The target is ribosomal RNA small subunit methyltransferase G from Armatimonadota.

Target sequence: MEPTRPQLLLSTGIDPDSVDWDLLAGFEAGLYEWNQRVNLTRVPRERFFVRHVIDSLLFQDLIPSGSRVLDLGTGPGFPAWPLAWARQDLHVTALDSSGKPLAFLRSQALPNLEVLQGRAEELGVSESFDVVTGRALAPLAIQLELSASPCAVGGWVLPLRTASDVSAIEAFDPRVLGLELVRIERRTLPIEEAARVCPIYRKIQKTPTGYPRPWAEIRKRPLGSST

Starting minibinder sequence: MRRRMRGMSREEREEYLRLLRSYRRLRRTLREAIEDYREARRDVREARRRYRREGTRRSRIFLEIERAFLRQAALRVRDVYRRLVETYREIMR

All structures and shifts in binding described here are computed predictions, unconfirmed by measurement.

In the binder, p.Ile61Lys/p.Leu75Asn produces far looser predicted binding than the starting design. On the binder's second helix, Ile61 packs against target Glu33 and Leu75 against target Arg106, but the variant cannot be placed reliably on the target. Both changes replace a hydrophobic side chain with a polar one, and either could be responsible.

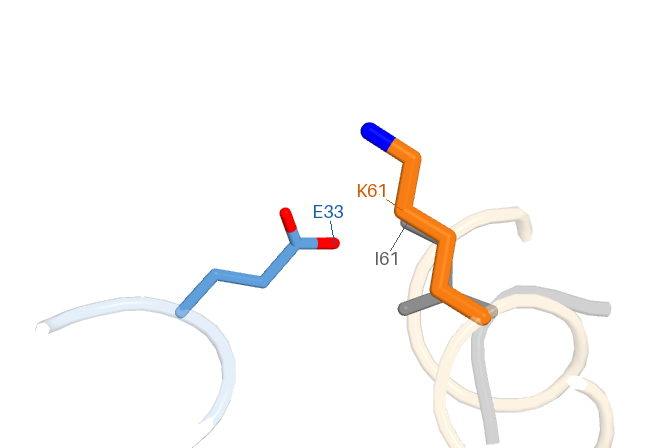
The p.Ile61Lys change beside target Glu33, with the old side chain gray, the new one orange and target residues blue. Each close-up shows one of several predicted models, with close polar atoms joined by dashes; the description keeps to bonds found in a majority of the models.

For binding to the target, p.Arg58Met/p.Gln72Met is predicted to be strongly detrimental. Binder Arg58 has no lasting contact, whereas Gln72 rests on target Gly99 and Ala103 and hydrogen-bonds to Arg106 and Gln117. The variant has no trustworthy pose. Methionine cannot reproduce the amide's hydrogen bonding, which makes position 72 the likelier cause.

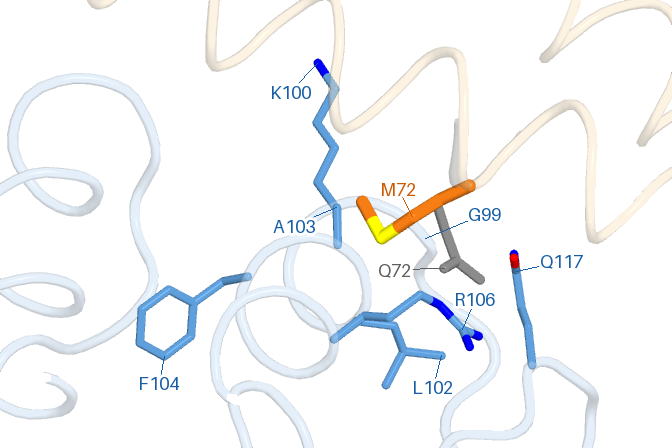
The p.Gln72Met change, laid onto the earlier pose, near target Gly99, Ala103, Arg106 and Gln117.

Against the running best, still the starting design, p.Arg76Tyr is predicted to give a better binder. Arg76 packs against target Gln117 and hydrogen-bonds to its backbone. Tyrosine gives up that bond but keeps the packing, while binder Arg25 gains contact with target Glu122. A flat, fairly rigid ring may cover this strand better than a flexible, charged chain. The change is carried forward.

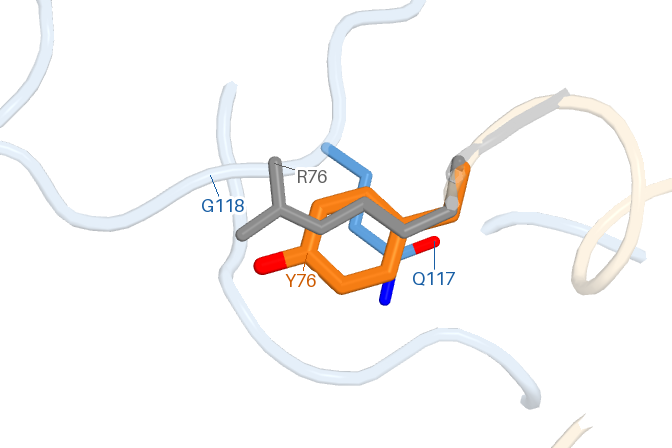
The p.Arg76Tyr change beside target Gln117 and Gly118.

Compared with the new running best, p.Ile65Met/p.Phe69Met produces roughly equivalent predicted binding. Met65 keeps isoleucine's contacts with target Trp34 and Arg37 and also reaches Glu33. Met69, like phenylalanine, lies against target Trp34, Val38, Lys100 and Ala103. This patch seems to accept flexible hydrophobic side chains, but with no clear gain, neither change is kept.

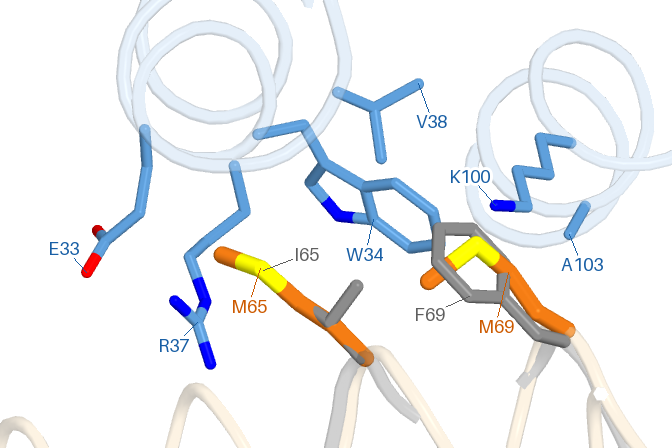
The p.Ile65Met/p.Phe69Met changes among target Glu33, Trp34, Arg37, Val38, Lys100 and Ala103.

For modelled binding, p.Thr29Tyr is essentially neutral. Thr29, on the binder's first helix, only grazes target Glu122, while the larger tyrosine packs against both Glu122 and Arg119. Added contact need not help, perhaps because covering charged groups costs them favorable interactions with water. Threonine stays.

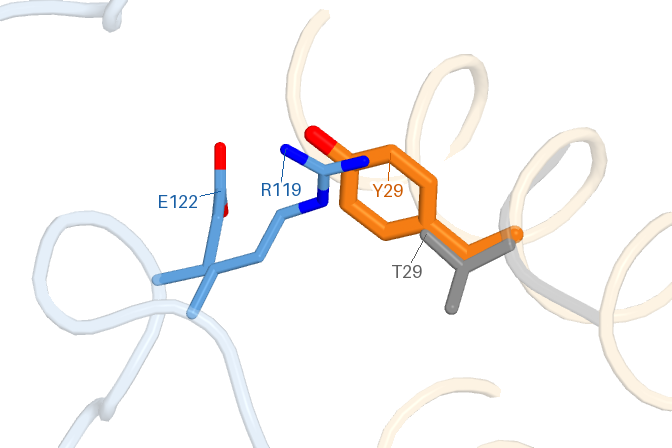
The p.Thr29Tyr change beside target Arg119 and Glu122.

Against the running best, p.Phe69Gln/p.Asp79His is predicted to leave a much poorer binder. Gln69 retains contact with target Lys100 and hydrogen-bonds to its backbone, but loses Trp34, Val38 and Ala103. Binder position 79 only skims the target with either side chain. Lost hydrophobic packing is the likelier explanation, and a new salt bridge from binder Arg57 to target Glu33 does not rescue the variant.

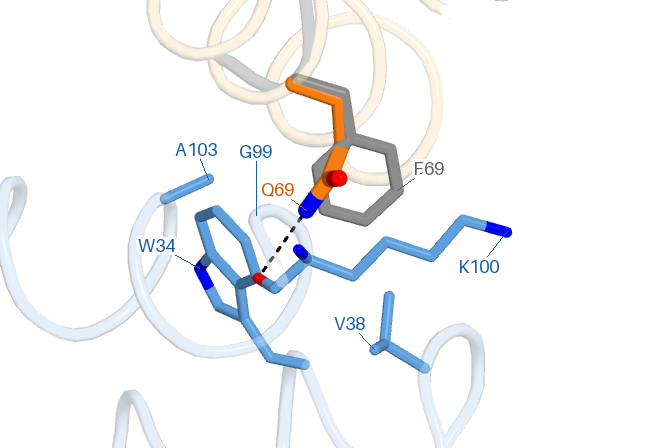
The p.Phe69Gln change among target Trp34, Val38, Gly99, Lys100 and Ala103.

In the binder, p.Ala68Ile/p.Tyr76Lys produces far looser computed binding than the running best. Ala68 sits against target Trp34 and Tyr76 against Gln117, but the variant finds no dependable binding position. Isoleucine branches close to the backbone and may fit awkwardly beside the tryptophan, while lysine removes the ring at 76. Their effects cannot be separated.

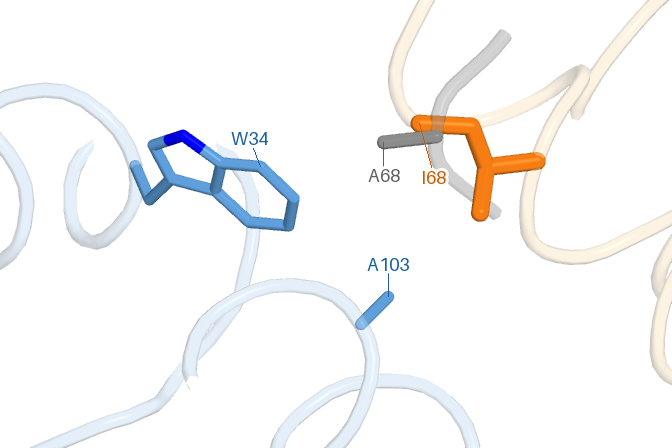
The p.Ala68Ile change near target Trp34 and Ala103.

For binding to the target, p.Glu14Gln/p.Tyr76Phe is expected to be about neutral. Binder position 14 loses a marginal contact with target Thr209, and Phe76 packs on target Gln117 as tyrosine does. This suggests that the ring matters more than its hydroxyl group. The running best keeps Glu14 and Tyr76.

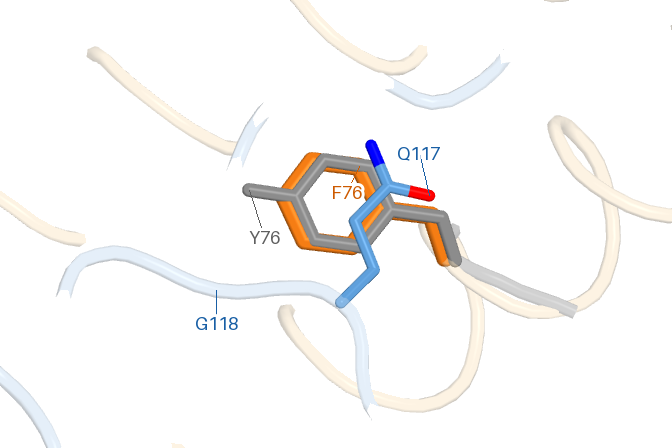
The p.Tyr76Phe change beside target Gln117 and Gly118.

Against the running best, p.Phe69Leu is predicted to leave binding much as it is. Leucine holds on to target Trp34, Val38 and Lys100 but no longer reaches Ala103, and binder Asp43 gains a salt bridge to target Arg37. As with methionine, a hydrophobic side chain seems sufficient at 69 without being aromatic. The change is not adopted.

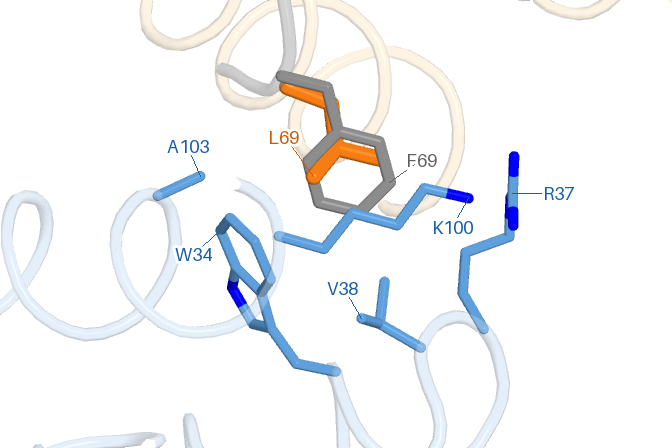
The p.Phe69Leu change among target Trp34, Arg37, Val38, Lys100 and Ala103.

Compared with the running best, p.Arg25Ser/p.Phe69Ile produces tighter predicted binding. On the binder's first helix, Arg25 forms a salt bridge with target Glu122 but also lies near the like charge of target Arg119. Serine removes that potential repulsion and hydrogen-bonds to Glu122. Ile69 keeps target Trp34 and Lys100 while giving up Val38 and Ala103. Elsewhere, binder Thr29 gains a hydrogen bond to Glu122, and binder Glu66 now packs against target Arg37. Charge relief and a subtly different fit are both plausible reasons, so neither change can take the credit alone. Both are carried forward.

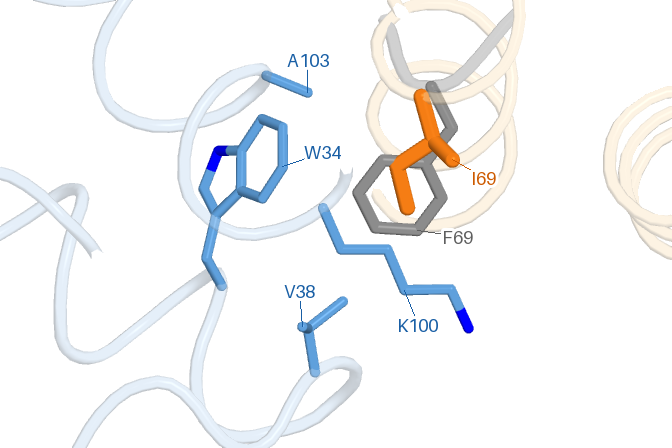
The p.Phe69Ile change among target Trp34, Val38, Lys100 and Ala103.

For predicted binding, p.Gln72Asn is close to neutral against this new running best. The shorter amide still touches target Ala103 and hydrogen-bonds to Arg106 and Gln117, and it trades packing on Gly99 for a hydrogen bond to that residue's backbone. Together with the earlier methionine variant, this suggests that the amide matters more than its exact reach. Gln72 remains.

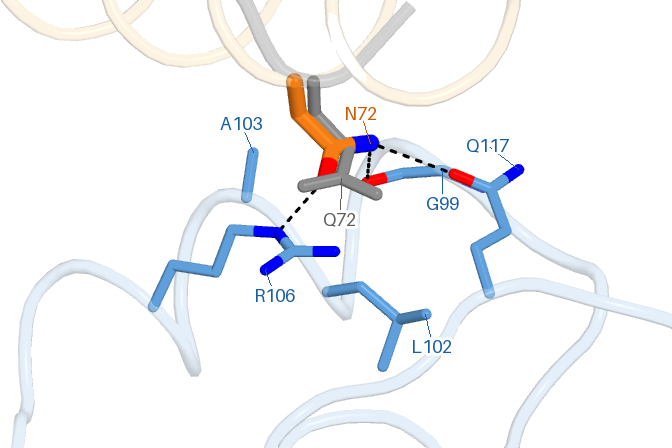
The p.Gln72Asn change among target Gly99, Leu102, Ala103, Arg106 and Gln117.

Against the running best, p.Arg18Glu/p.Ala68Leu is predicted to leave the binder about as good as before. Binder position 18 only brushes the target loop around Thr209, whichever charge it carries. Leu68 packs on target Trp34 as alanine does, and binder Arg83 gains a hydrogen bond to the backbone of target Glu122. There is apparently room at 68, so size alone is unlikely to explain the earlier result with isoleucine. Neither change is kept.

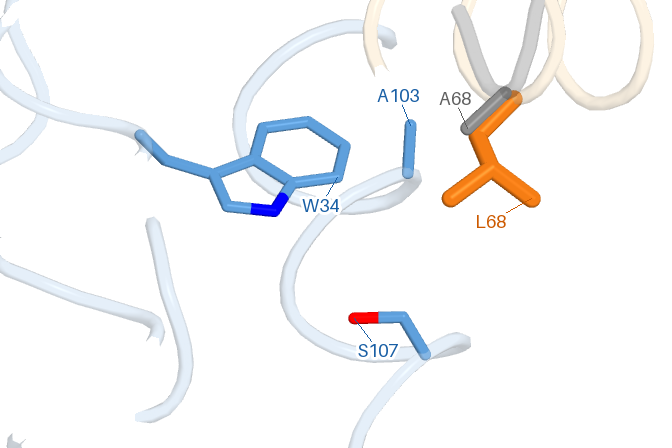
The p.Ala68Leu change near target Trp34, Ala103 and Ser107.

In the binder, p.Glu66Arg produces far looser predicted binding than the running best. Glu66, on the second helix, packs against target Arg37 and forms a salt bridge with it. With arginine there, no reliable pose emerges. The likely reason is that an attractive charge pair becomes a repulsive one, and this time a single change accounts for the result.

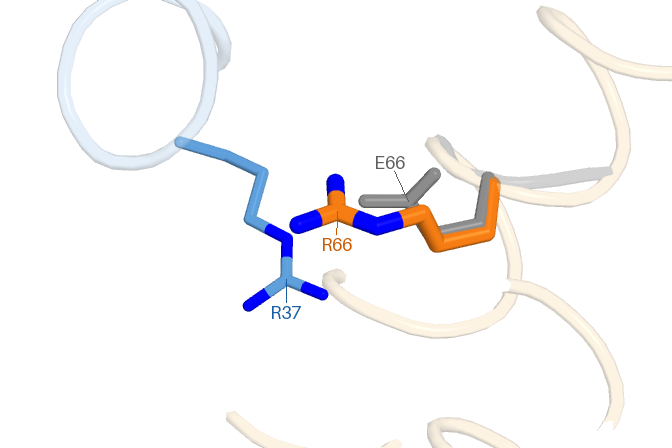
The p.Glu66Arg change, laid onto the earlier pose, beside target Arg37.

For binding to the target, p.Ile65Val/p.Tyr76Thr is computed to be highly detrimental. Val65 still touches target Trp34 and Arg37. Thr76 keeps contact with target Gln117 and hydrogen-bonds to it, but loses the packing on Gly118 that tyrosine has in the running best. The small shift in contacts does not fully explain so large a drop. Both new side chains are smaller and may fill the interface less well.

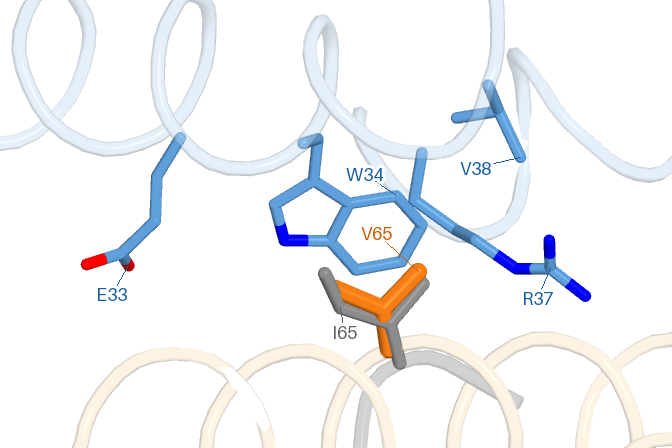
The p.Ile65Val change among target Glu33, Trp34, Arg37 and Val38.

Against the running best, p.Phe62Tyr is predicted to leave the binder essentially unchanged. Phenylalanine packs on target Gln36 and Arg37, whereas tyrosine keeps only Arg37, and binder Glu66 loses its packing on that arginine. Either ring seems able to lie against Arg37, and the hydroxyl brings no evident benefit. Phe62 stays.

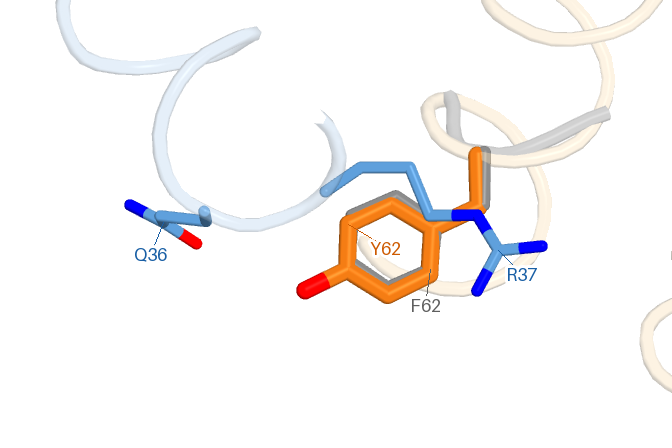
The p.Phe62Tyr change beside target Gln36 and Arg37.

The best design overall carries p.Arg25Ser/p.Phe69Ile/p.Arg76Tyr. It is predicted to bind far better than the starting design, and its interface is modelled with confidence.

Final sequence: MRRRMRGMSREEREEYLRLLRSYRSLRRTLREAIEDYREARRDVREARRRYRREGTRRSRIFLEIERAILRQAALYVRDVYRRLVETYREIMR

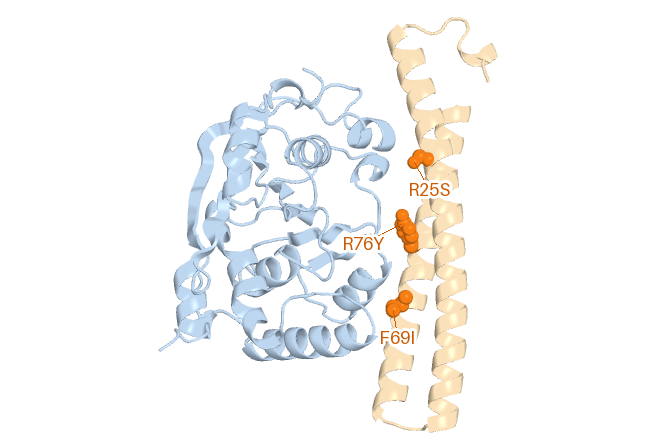
The final complex, with the target pale blue, the binder pale orange and the side chains that differ from the start as orange spheres.

The predictions favor a binder whose second helix covers target Trp34 with hydrophobic side chains at 65, 68 and 69. Isoleucine or methionine suits 65, alanine or leucine suits 68, and 69 accepts phenylalanine, methionine, leucine or the isoleucine of the best design. Close by, they favor an aromatic ring at 62 and glutamate at 66, both against target Arg37. Further along, binder position 72 is well served by an amide that bonds to target Arg106 and Gln117, and 76 by an aromatic ring over Gln117 and Gly118. On the first helix, the best design meets target Glu122 with small hydroxyl side chains at 25 and 29, and pairs Glu32 with target Arg119.

The clearest thing to avoid is arginine at binder position 66, facing target Arg37. With less certainty, since these changes came in pairs, the predictions also disfavor polar replacements at 61, 69 and 75, valine at 65, isoleucine at 68, methionine at 72, and lysine or threonine in place of the ring at 76.